# Mutating a nanobody against PqqD

Our target is coenzyme PQQ synthesis protein D (PqqD) from an unclassified Roseburia.

The target sequence: MNTTKNYQLRQAAGEYWLIRMDQQRFVYEKPIMLNEVGAMIWQQYMQGQTEKGIAALLQQTYGIDDQEAYQDVQQFIRQLREQGII

The starting nanobody, numbered sequentially along its chain: QVQLVESGGGLVQAGDSLTLSCAASGRTFSSLTMGWFRQHPGKEREFVASIGGYGGSTYYADSVKGRFTISRDDVKNMVYLQMNSLKPEDTAVYYCAAGNLLIVIRDADDVDYWGQGTQVTVSS

This is the structural model for those sequences.
Amino acid sequence: MNTTKNYQLRQAAGEYWLIRMDQQRFVYEKPIMLNEVGAMIWQQYMQGQTEKGIAALLQQTYGIDDQEAYQDVQQFIRQLREQGII
Amino acid sequence: QVQLVESGGGLVQAGDSLTLSCAASGRTFSSLTMGWFRQHPGKEREFVASIGGYGGSTYYADSVKGRFTISRDDVKNMVYLQMNSLKPEDTAVYYCAAGNLLIVIRDADDVDYWGQGTQVTVSS
């Protein structure tokens, strides 16, 4: 059963998009374009990874400082919650 | 919180080049999506260019593509807009913009933080 806030990640035209799957016909929510790092965080989080686990993966994958990676992950997830996306 | 301060605006002649700078304050600058918007008198702010965090992709409005270049320096927490081949139509207040998500800025609804703006005037 879909909810009013069912988002799915799609790759189209070489870019990553979060698309709301329950959109109304006359009210269209613009897809959210994610960069590669944002898409990776989304995929890991939706698979049940912890914020710390995702930060460790960012450090391993991109060489990002551990503390900075954790802060970035927390901020991204917080904003998704504030916007009702998750 | 993020604070944005633009500089580099001024009066130039058509065909000239100008570089705008934006100083950002914040601990997570490298993850922020940054951008430039401009506002013509009596109009809404319109998208000019954006650049993603972590060395991400750049995007440009069709009206400036090929003439303007956005770049960032994550060590200095600076964003730049190099404007070449300026036209009188480029006259506007230019705003630095930032988003707190690792998303691409494509319009004003994607922006969480705005600068105060810097005037660019291109005379014919």
């Amino acid at each position: 059963m879909n909810t009013t806030k069912n988002y799915q990640l799609r790759q189209a035209a070489g870019e990553y998009w979060l698309i709301r799957m329950d959109q109304q016909r006359f009210v269209y929510e613009k897809p959210i374009m994610l960069n590669e790092v944002g898409a990776m965080i989304w995929q890991q989080y939706m698979q049940g990874q912890t914020e710390k686990g995702i930060a460790a993966l960012l450090q391993q994958t991109y060489g990002i400082d551990d503390q900075e990676a954790y802060q970035d992950v927390q901020q991204f997830i917080r904003q998704l919650r504030e916007q009702g996306i998750i | 919180q993020v604070q944005l301060v633009e500089s580099g605006g001024g009066l130039v002649q058509a065909g000239d080049s100008l570089t705008l700078s934006c100083a950002a304050s914040g601990r997570t600058f490298s993850s922020l999506t940054m951008g430039w918007f401009r506002q013509h008198p009596g109009k809404e702010r319109e998208f000019v260019a954006s650049i993603g965090g972590y060395g991400g992709s750049t995007y440009y409005a069709d009206s400036v593509k090929g003439r303007f270049t956005i770049s960032r320096d994550d060590v200095k927490n600076m964003v730049y807009l190099q404007m070449n081949s300026l036209k009188p139509e480029d006259t506007a207040v230019y705003y630095c913009a930032a988003g707190n998500l690792l998303i691409v800025i494509r319009d004003a609804d994607d922006v969480d933080y705005w600068g105060q703006g810097t005037q660019v005037t291109v005379s014919s």

Every structure and binding effect here is computed rather than measured, and may be mistaken.

## Round 1: alanine in place of Gly53, phenylalanine in place of Tyr54, threonine in place of Leu101, glutamate in place of Asp110

We begin with two mutations in the nanobody's CDR2 loop and two in CDR3. The starting design has no reliable placement on the target, so we cannot say what the old residues touch.

The variant ranks worse. It also fails to settle on the target, leaving no contacts to explain the result. We keep the starting design as the current lead.

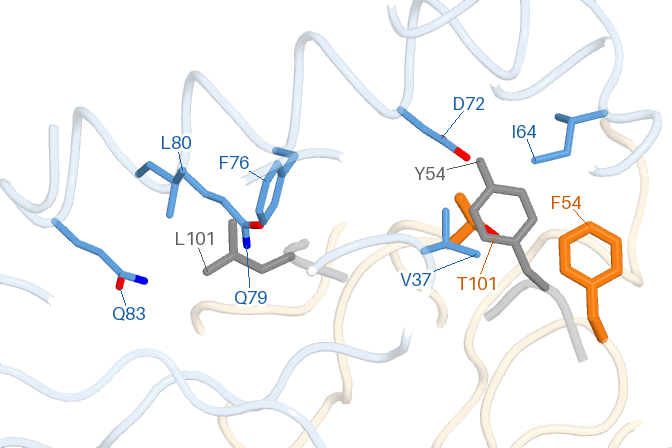
Phenylalanine in place of Tyr54 and threonine in place of Leu101 near target Val37, Asp72 and Phe76, with old side chains gray, new ones orange and target residues blue. Throughout, dashed lines are the polar contacts of just the one model drawn; some don't hold up in repeat predictions, and the text doesn't count them.

## Round 2: phenylalanine in place of Leu102

Next we trade a branched CDR3 side chain, whose contacts are likewise unknown, for an aromatic ring.

Predicted affinity increases sharply, and a well-defined complex appears. Phe102 rests against the target's helical residues Val37, Gly38, Ile41, Asp72 and Phe76, while its backbone hydrogen-bonds to that of target Asn35. The ring probably fills this largely hydrophobic hollow better than leucine can. This becomes the current lead.

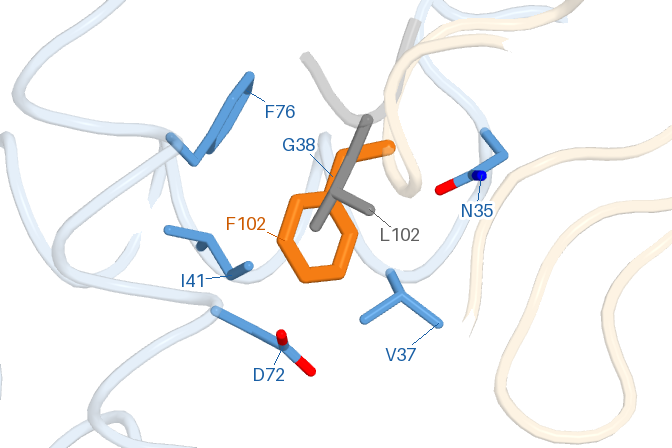
Phenylalanine in place of Leu102 among target Asn35, Val37, Gly38, Ile41, Asp72 and Phe76.

## Round 3: glutamine in place of Ser30, tryptophan in place of Leu101

Ser30, in CDR1, only grazes the target's Glu68. Leu101 lies against target Asp72 and hydrogen-bonds through its backbone to Asn35.

The pair is predicted to bind much worse, and we drop it. Gln30 has no lasting contact. Trp101 keeps the backbone bond, reaches target Val37, Leu58, Tyr62 and Ile64, and hydrogen-bonds to Asp72, while binder Thr28 bonds to Glu68. But the binder's Tyr54 loses Val37, Leu58 and its own bond to Asp72. The tryptophan seems to compete for space its neighbor already uses.

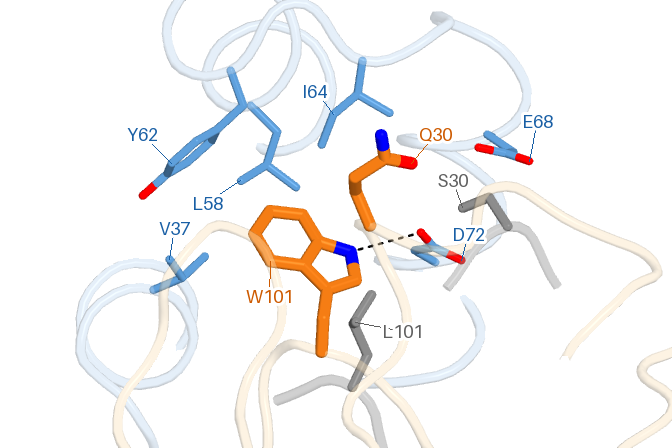
Tryptophan in place of Leu101 and glutamine in place of Ser30, with target Val37, Leu58, Tyr62, Ile64, Glu68 and Asp72.

## Round 4: isoleucine in place of Leu101, tryptophan in place of Ile103

These positions flank Phe102. Leu101 meets the target's Asn35 and Asp72, and Ile103 leans on its Ile32.

Computed binding goes down, so the current lead stays. Ile101 keeps the backbone bond but trades Asp72 for Val37. Trp103 spreads over target Ile32, Leu34, Phe76, Gln79 and Leu80, hydrogen-bonding to Gln79. Binder Tyr54 again loses Val37, Leu58 and its bond to Asp72, which may outweigh those gains, though we cannot separate the two mutations.

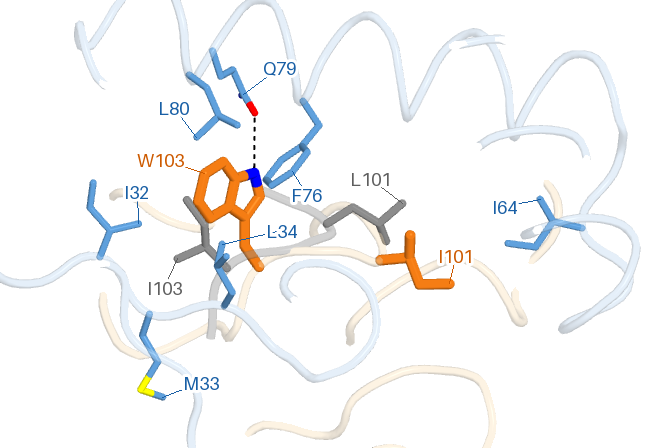
Tryptophan in place of Ile103 and isoleucine in place of Leu101, with target Ile32, Leu34, Phe76, Gln79 and Leu80.

## Round 5: tyrosine in place of Leu32

Now we turn to CDR1, where Leu32 makes no consistent contact with the target.

With tyrosine there, the design ranks better and becomes the current lead. Tyr32 stays off the target too, so contacts do not explain the gain. It might help support the binding loops.

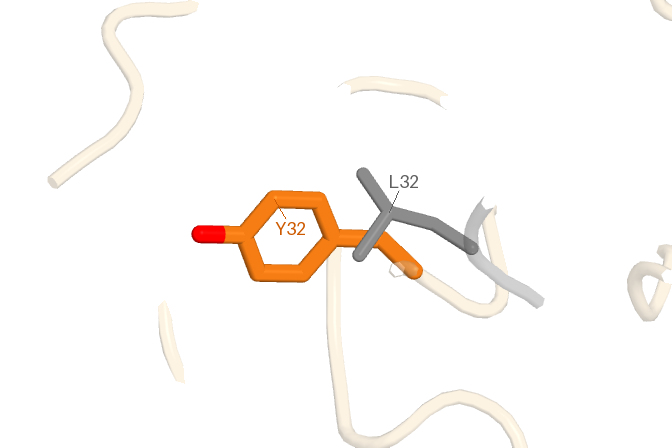
Tyrosine in place of Leu32, with no target residue close enough to be drawn.

## Round 6: glutamate in place of Arg106

This mutation reverses a charge in CDR3, where Arg106 lies along the target's Met33.

Predicted affinity decreases, and we keep arginine. Glu106 still touches Met33, so that contact offers no explanation. Repulsion from the target's nearby Glu15 is possible, but only a guess.

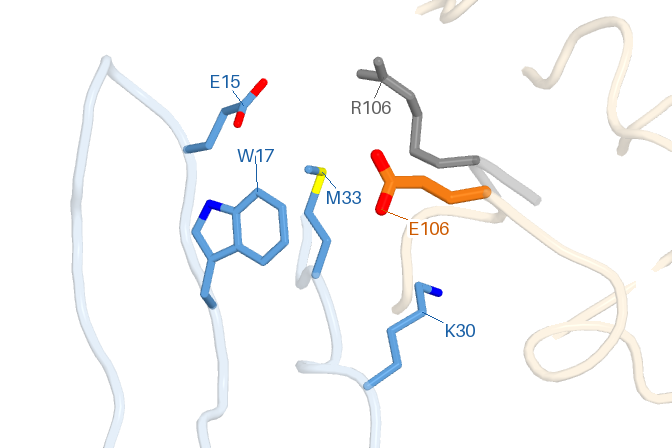
Glutamate in place of Arg106 near target Glu15, Trp17, Lys30 and Met33.

## Round 7: methionine in place of Leu101

Here Leu101, with its backbone bond to target Asn35 and its contact with Asp72, gives way to a longer, more flexible side chain.

Computed binding goes down steeply, and leucine stays. Met101 preserves both interactions, but elsewhere the binder's Tyr54, Asn100 and Val104 lose touch with target Leu58, Gln79 and Leu34, respectively. Leucine's shape may matter chiefly for seating the residues around it, which would also fit rounds 3 and 4.

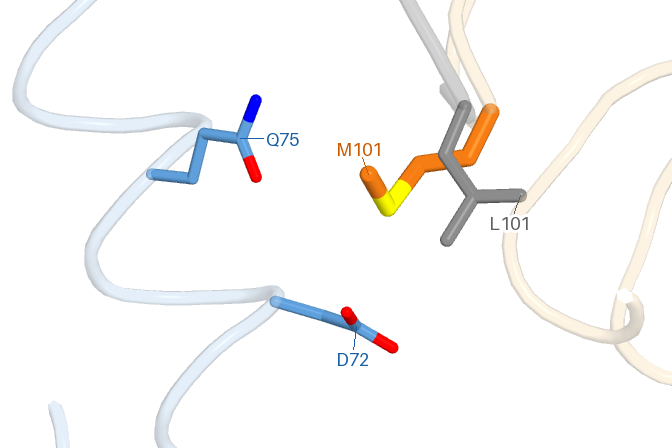
Methionine in place of Leu101 beside target Asp72 and Gln75.

## Round 8: isoleucine in place of Met34, arginine in place of Tyr54

The binder's Met34, in CDR1, has no regular target partner. Its Tyr54 covers target Val37, Leu58, Tyr62 and Ile64 and hydrogen-bonds to Asp72.

The variant ranks about the same, and we carry neither mutation forward. Ile34 stays off the target, Arg54 retains only Ile64, and binder Tyr59 gains a hydrogen bond to target Glu15. That bond, or the isoleucine, may offset the lost contacts. Either way, the tyrosine is not indispensable in this combination.

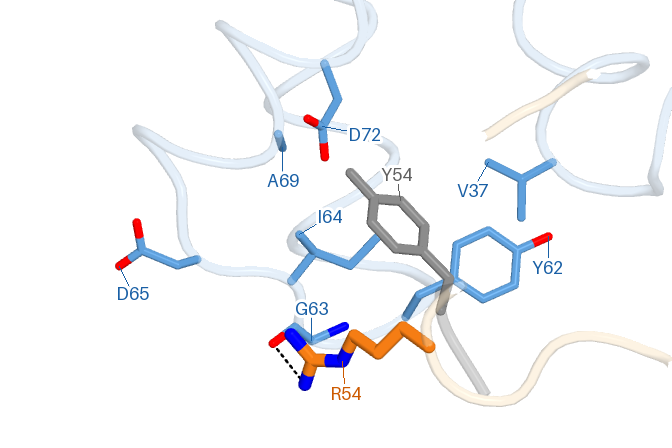
Arginine in place of Tyr54 near target Val37, Tyr62, Ile64 and Asp72.

## Round 9: threonine in place of Tyr59, arginine in place of Phe102

Two aromatic residues change together. Tyr59, in CDR2, touches the target's Met33, and Phe102 occupies the hollow between its Val37, Ile41 and Phe76.

This design is predicted to bind far worse and no longer docks reliably, so we discard it. Burying a charge in that hollow is the likely problem, although losing Tyr59 could contribute.

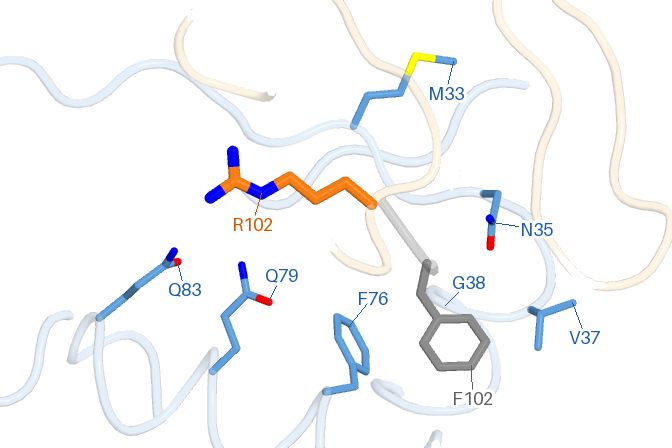
Arginine in place of Phe102, with the variant overlaid on the earlier design's pose near target Asn35, Val37, Gly38 and Phe76.

## Round 10: asparagine in place of Ile103

In the current lead, Ile103 touches the target's Ile32 and Phe76. Its replacement is similar in size but polar.

Predicted affinity decreases greatly, and isoleucine stays. Asn103 merely brushes target Met33, Leu34 and Asn35, and binder Val104 loses its contact with Leu34. An amide probably suits this greasy surface poorly, loosening the neighboring part of CDR3 as well.

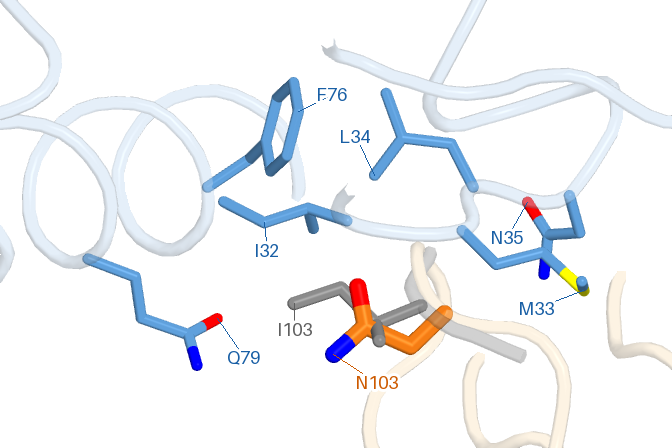
Asparagine in place of Ile103 near target Ile32, Met33, Leu34, Asn35 and Phe76.

## Round 11: valine in place of Gly55, glutamine in place of Asn100

Gly55, in CDR2, has no stable contact. Asn100, in CDR3, touches and hydrogen-bonds to the target's Gln79.

Computed binding goes up, and both mutations enter the current lead. Val55 reaches target Glu36 and Tyr62, while Gln100 stays against Gln79 without the hydrogen bond. The added packing from valine is a plausible reason, but neither mutation is tested alone.

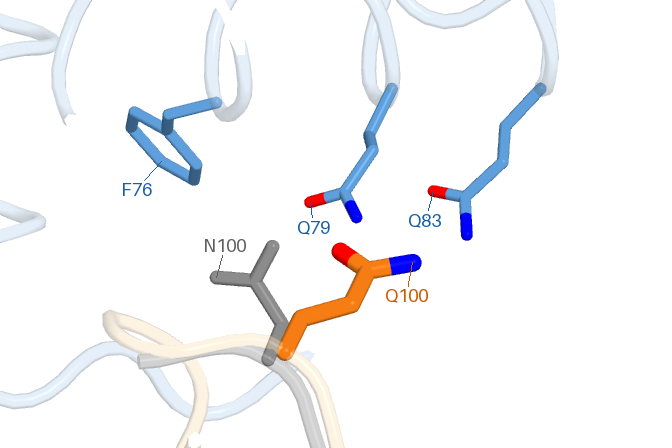
Glutamine in place of Asn100 beside target Phe76, Gln79 and Gln83.

## Round 12: threonine in place of Gly52, lysine in place of Arg106, threonine in place of Asp107, serine in place of Asp110

Gly52, in CDR2, skims the target's Asn35, and Arg106 lies on its Trp17 and Met33. Asp107 forms a salt bridge with target Lys30, which Asp110 only grazes.

The combination ranks worse and is set aside. Thr52 meets Asn35, and Lys106 keeps Met33 while trading Trp17 for a salt bridge with Glu15. However, Thr107 hardly reaches Lys30, Ser110 loses it, and binder Ile103 leaves target Ile32. Removing both negative charges near Lys30 may cost more than the new bridge returns.

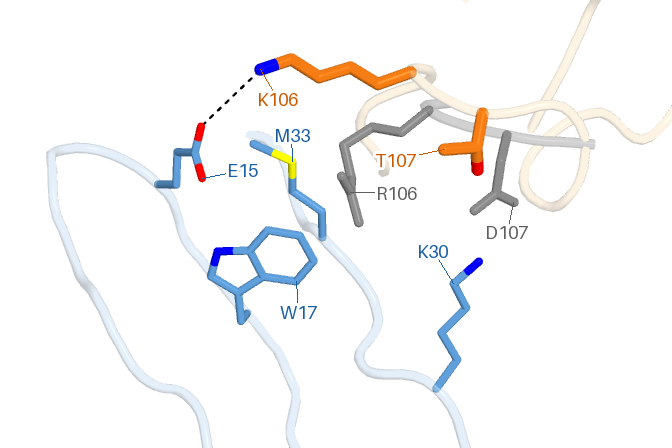
Lysine in place of Arg106 and threonine in place of Asp107, with target Glu15, Trp17, Lys30 and Met33.

## Round 13: valine in place of Phe102, proline in place of Asp107, threonine in place of Asp109, lysine in place of Asp110

All four mutations fall in CDR3. Phe102 fills the target's hydrophobic hollow, Asp107 pairs with its Lys30, and Asp109 and Asp110 sit at the edge of that lysine's reach.

Computed binding goes down sharply, no dependable complex remains, and the current lead stands. Valine is probably too small for the hollow, and the loop also turns more positive beside Lys30. We cannot apportion the blame.

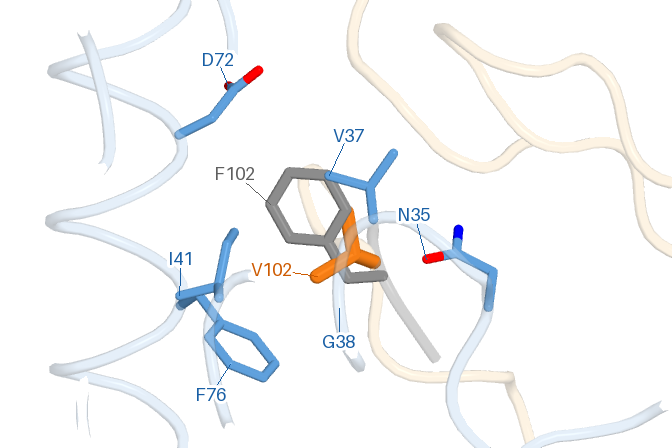
Valine in place of Phe102 among target Asn35, Val37, Gly38, Ile41, Asp72 and Phe76.

## Round 14: serine in place of Gly52

This time we add just a small side chain where Gly52 lightly touches the target's Asn35.

Predicted affinity is essentially unchanged, so glycine stays. Ser52 makes fuller contact with Asn35, which apparently adds little on its own.

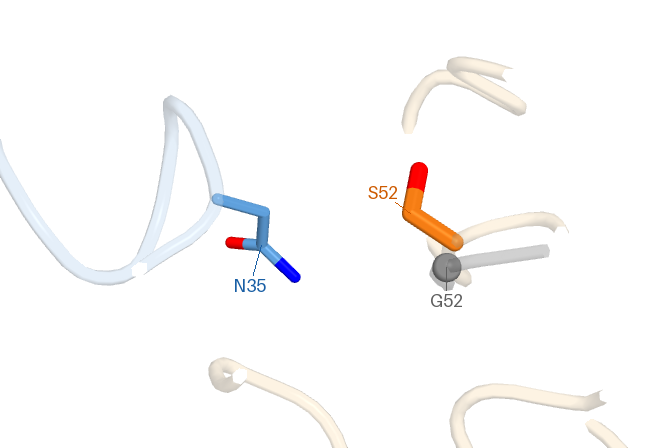
Serine in place of Gly52 beside target Asn35.

## Round 15: isoleucine in place of Phe29, serine in place of Thr33, serine in place of Gly52, glutamate in place of Arg106

Phe29 and Thr33, both in CDR1, have no persistent target contacts. Gly52 skims the target's Asn35, and Arg106 rests on its Trp17 and Met33.

Together, these are predicted to bind better, and all four join the current lead. Ile29 stays off the target, Ser33 grazes Asn35, Ser52 sits against it, and Glu106 keeps Trp17 and Met33. Notice that Ser52 alone is neutral, and Glu106 alone ranks worse in an earlier design. The CDR1 mutations or the changed context may be responsible, but the contacts do not settle it.

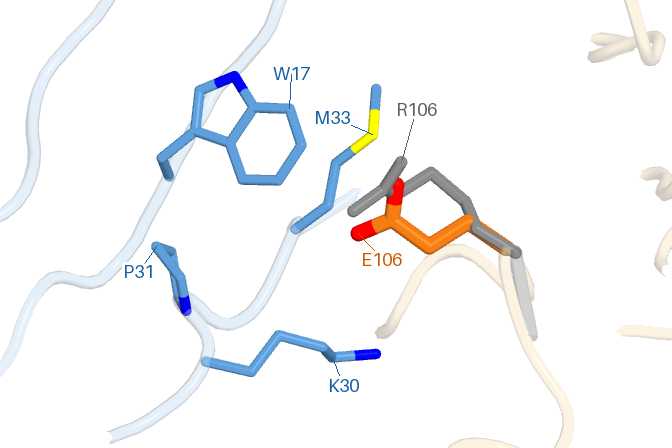
Glutamate in place of Arg106 near target Trp17, Lys30, Pro31 and Met33.

## Round 16: proline in place of Tyr54

In CDR2, Tyr54 spans the target's Val37, Leu58, Tyr62, Ile64 and Asp72, and hydrogen-bonds to that aspartate.

The variant ranks far worse, and we keep tyrosine. Pro54 holds only Val37 and Ile64, although binder Gly53 gains a backbone bond to target Asn35 and Ile103 regains Phe76. Since arginine also sheds contacts in round 8 without a net penalty, proline's rigid backbone may be part of the trouble.

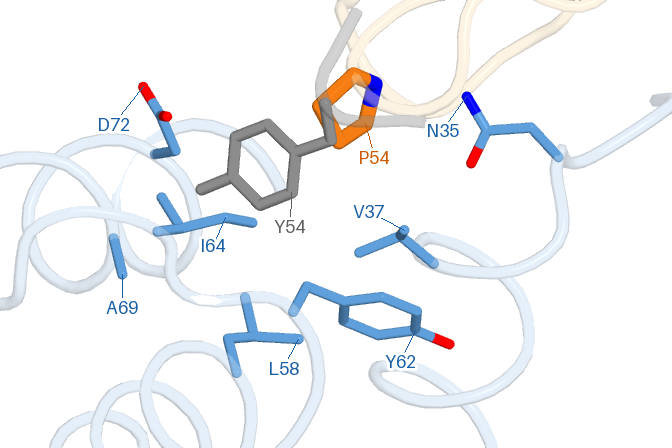
Proline in place of Tyr54 near target Val37, Leu58, Tyr62, Ile64 and Asp72.

## What this target wants from a binder

The best design overall comes from round 15 and carries the mutations from rounds 2, 5, 11 and 15. It ranks far better than the start, with a confidently modelled interface.

Its sequence: QVQLVESGGGLVQAGDSLTLSCAASGRTISSYSMGWFRQHPGKEREFVASISGYVGSTYYADSVKGRFTISRDDVKNMVYLQMNSLKPEDTAVYYCAAGQLFIVIEDADDVDYWGQGTQVTVSS

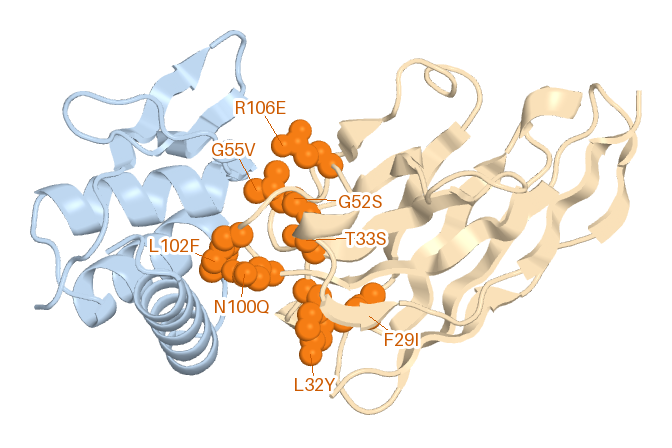
The whole final complex, with the target pale blue, the binder pale orange and side chains that differ from the start as orange spheres.

Above all, the predictions favor an aromatic anchor, Phe102, in the hollow lined by target Val37, Gly38, Ile41 and Phe76. Around it, CDR3 grips the target's backbone, with Phe102 hydrogen-bonding to Asn35 and Val104 to Met33. Leucine is preferred at binder position 101, where it also bonds to Asn35, and hydrophobic isoleucine at 103, against target Ile32. Gln100 adds contact with target Gln79.

In CDR2, the favored design lays Tyr54 across the target's Val37, Leu58, Tyr62 and Ile64, with a hydrogen bond to Asp72. Small Ser52 meets target Asn35, Val55 meets Tyr62, and Tyr59 meets Met33. Acidic binder residues at 107 and 110 form salt bridges with target Lys30, while the preferred charge at 106 appears to depend on context. Tyr32 helps without touching the target.

The predictions argue against methionine at 101, asparagine at 103 and proline at 54. Less directly, because other mutations accompany them, they discourage a small or charged residue at 102, stripping away the acids near Lys30, and bulky side chains that gain contacts by displacing their neighbors.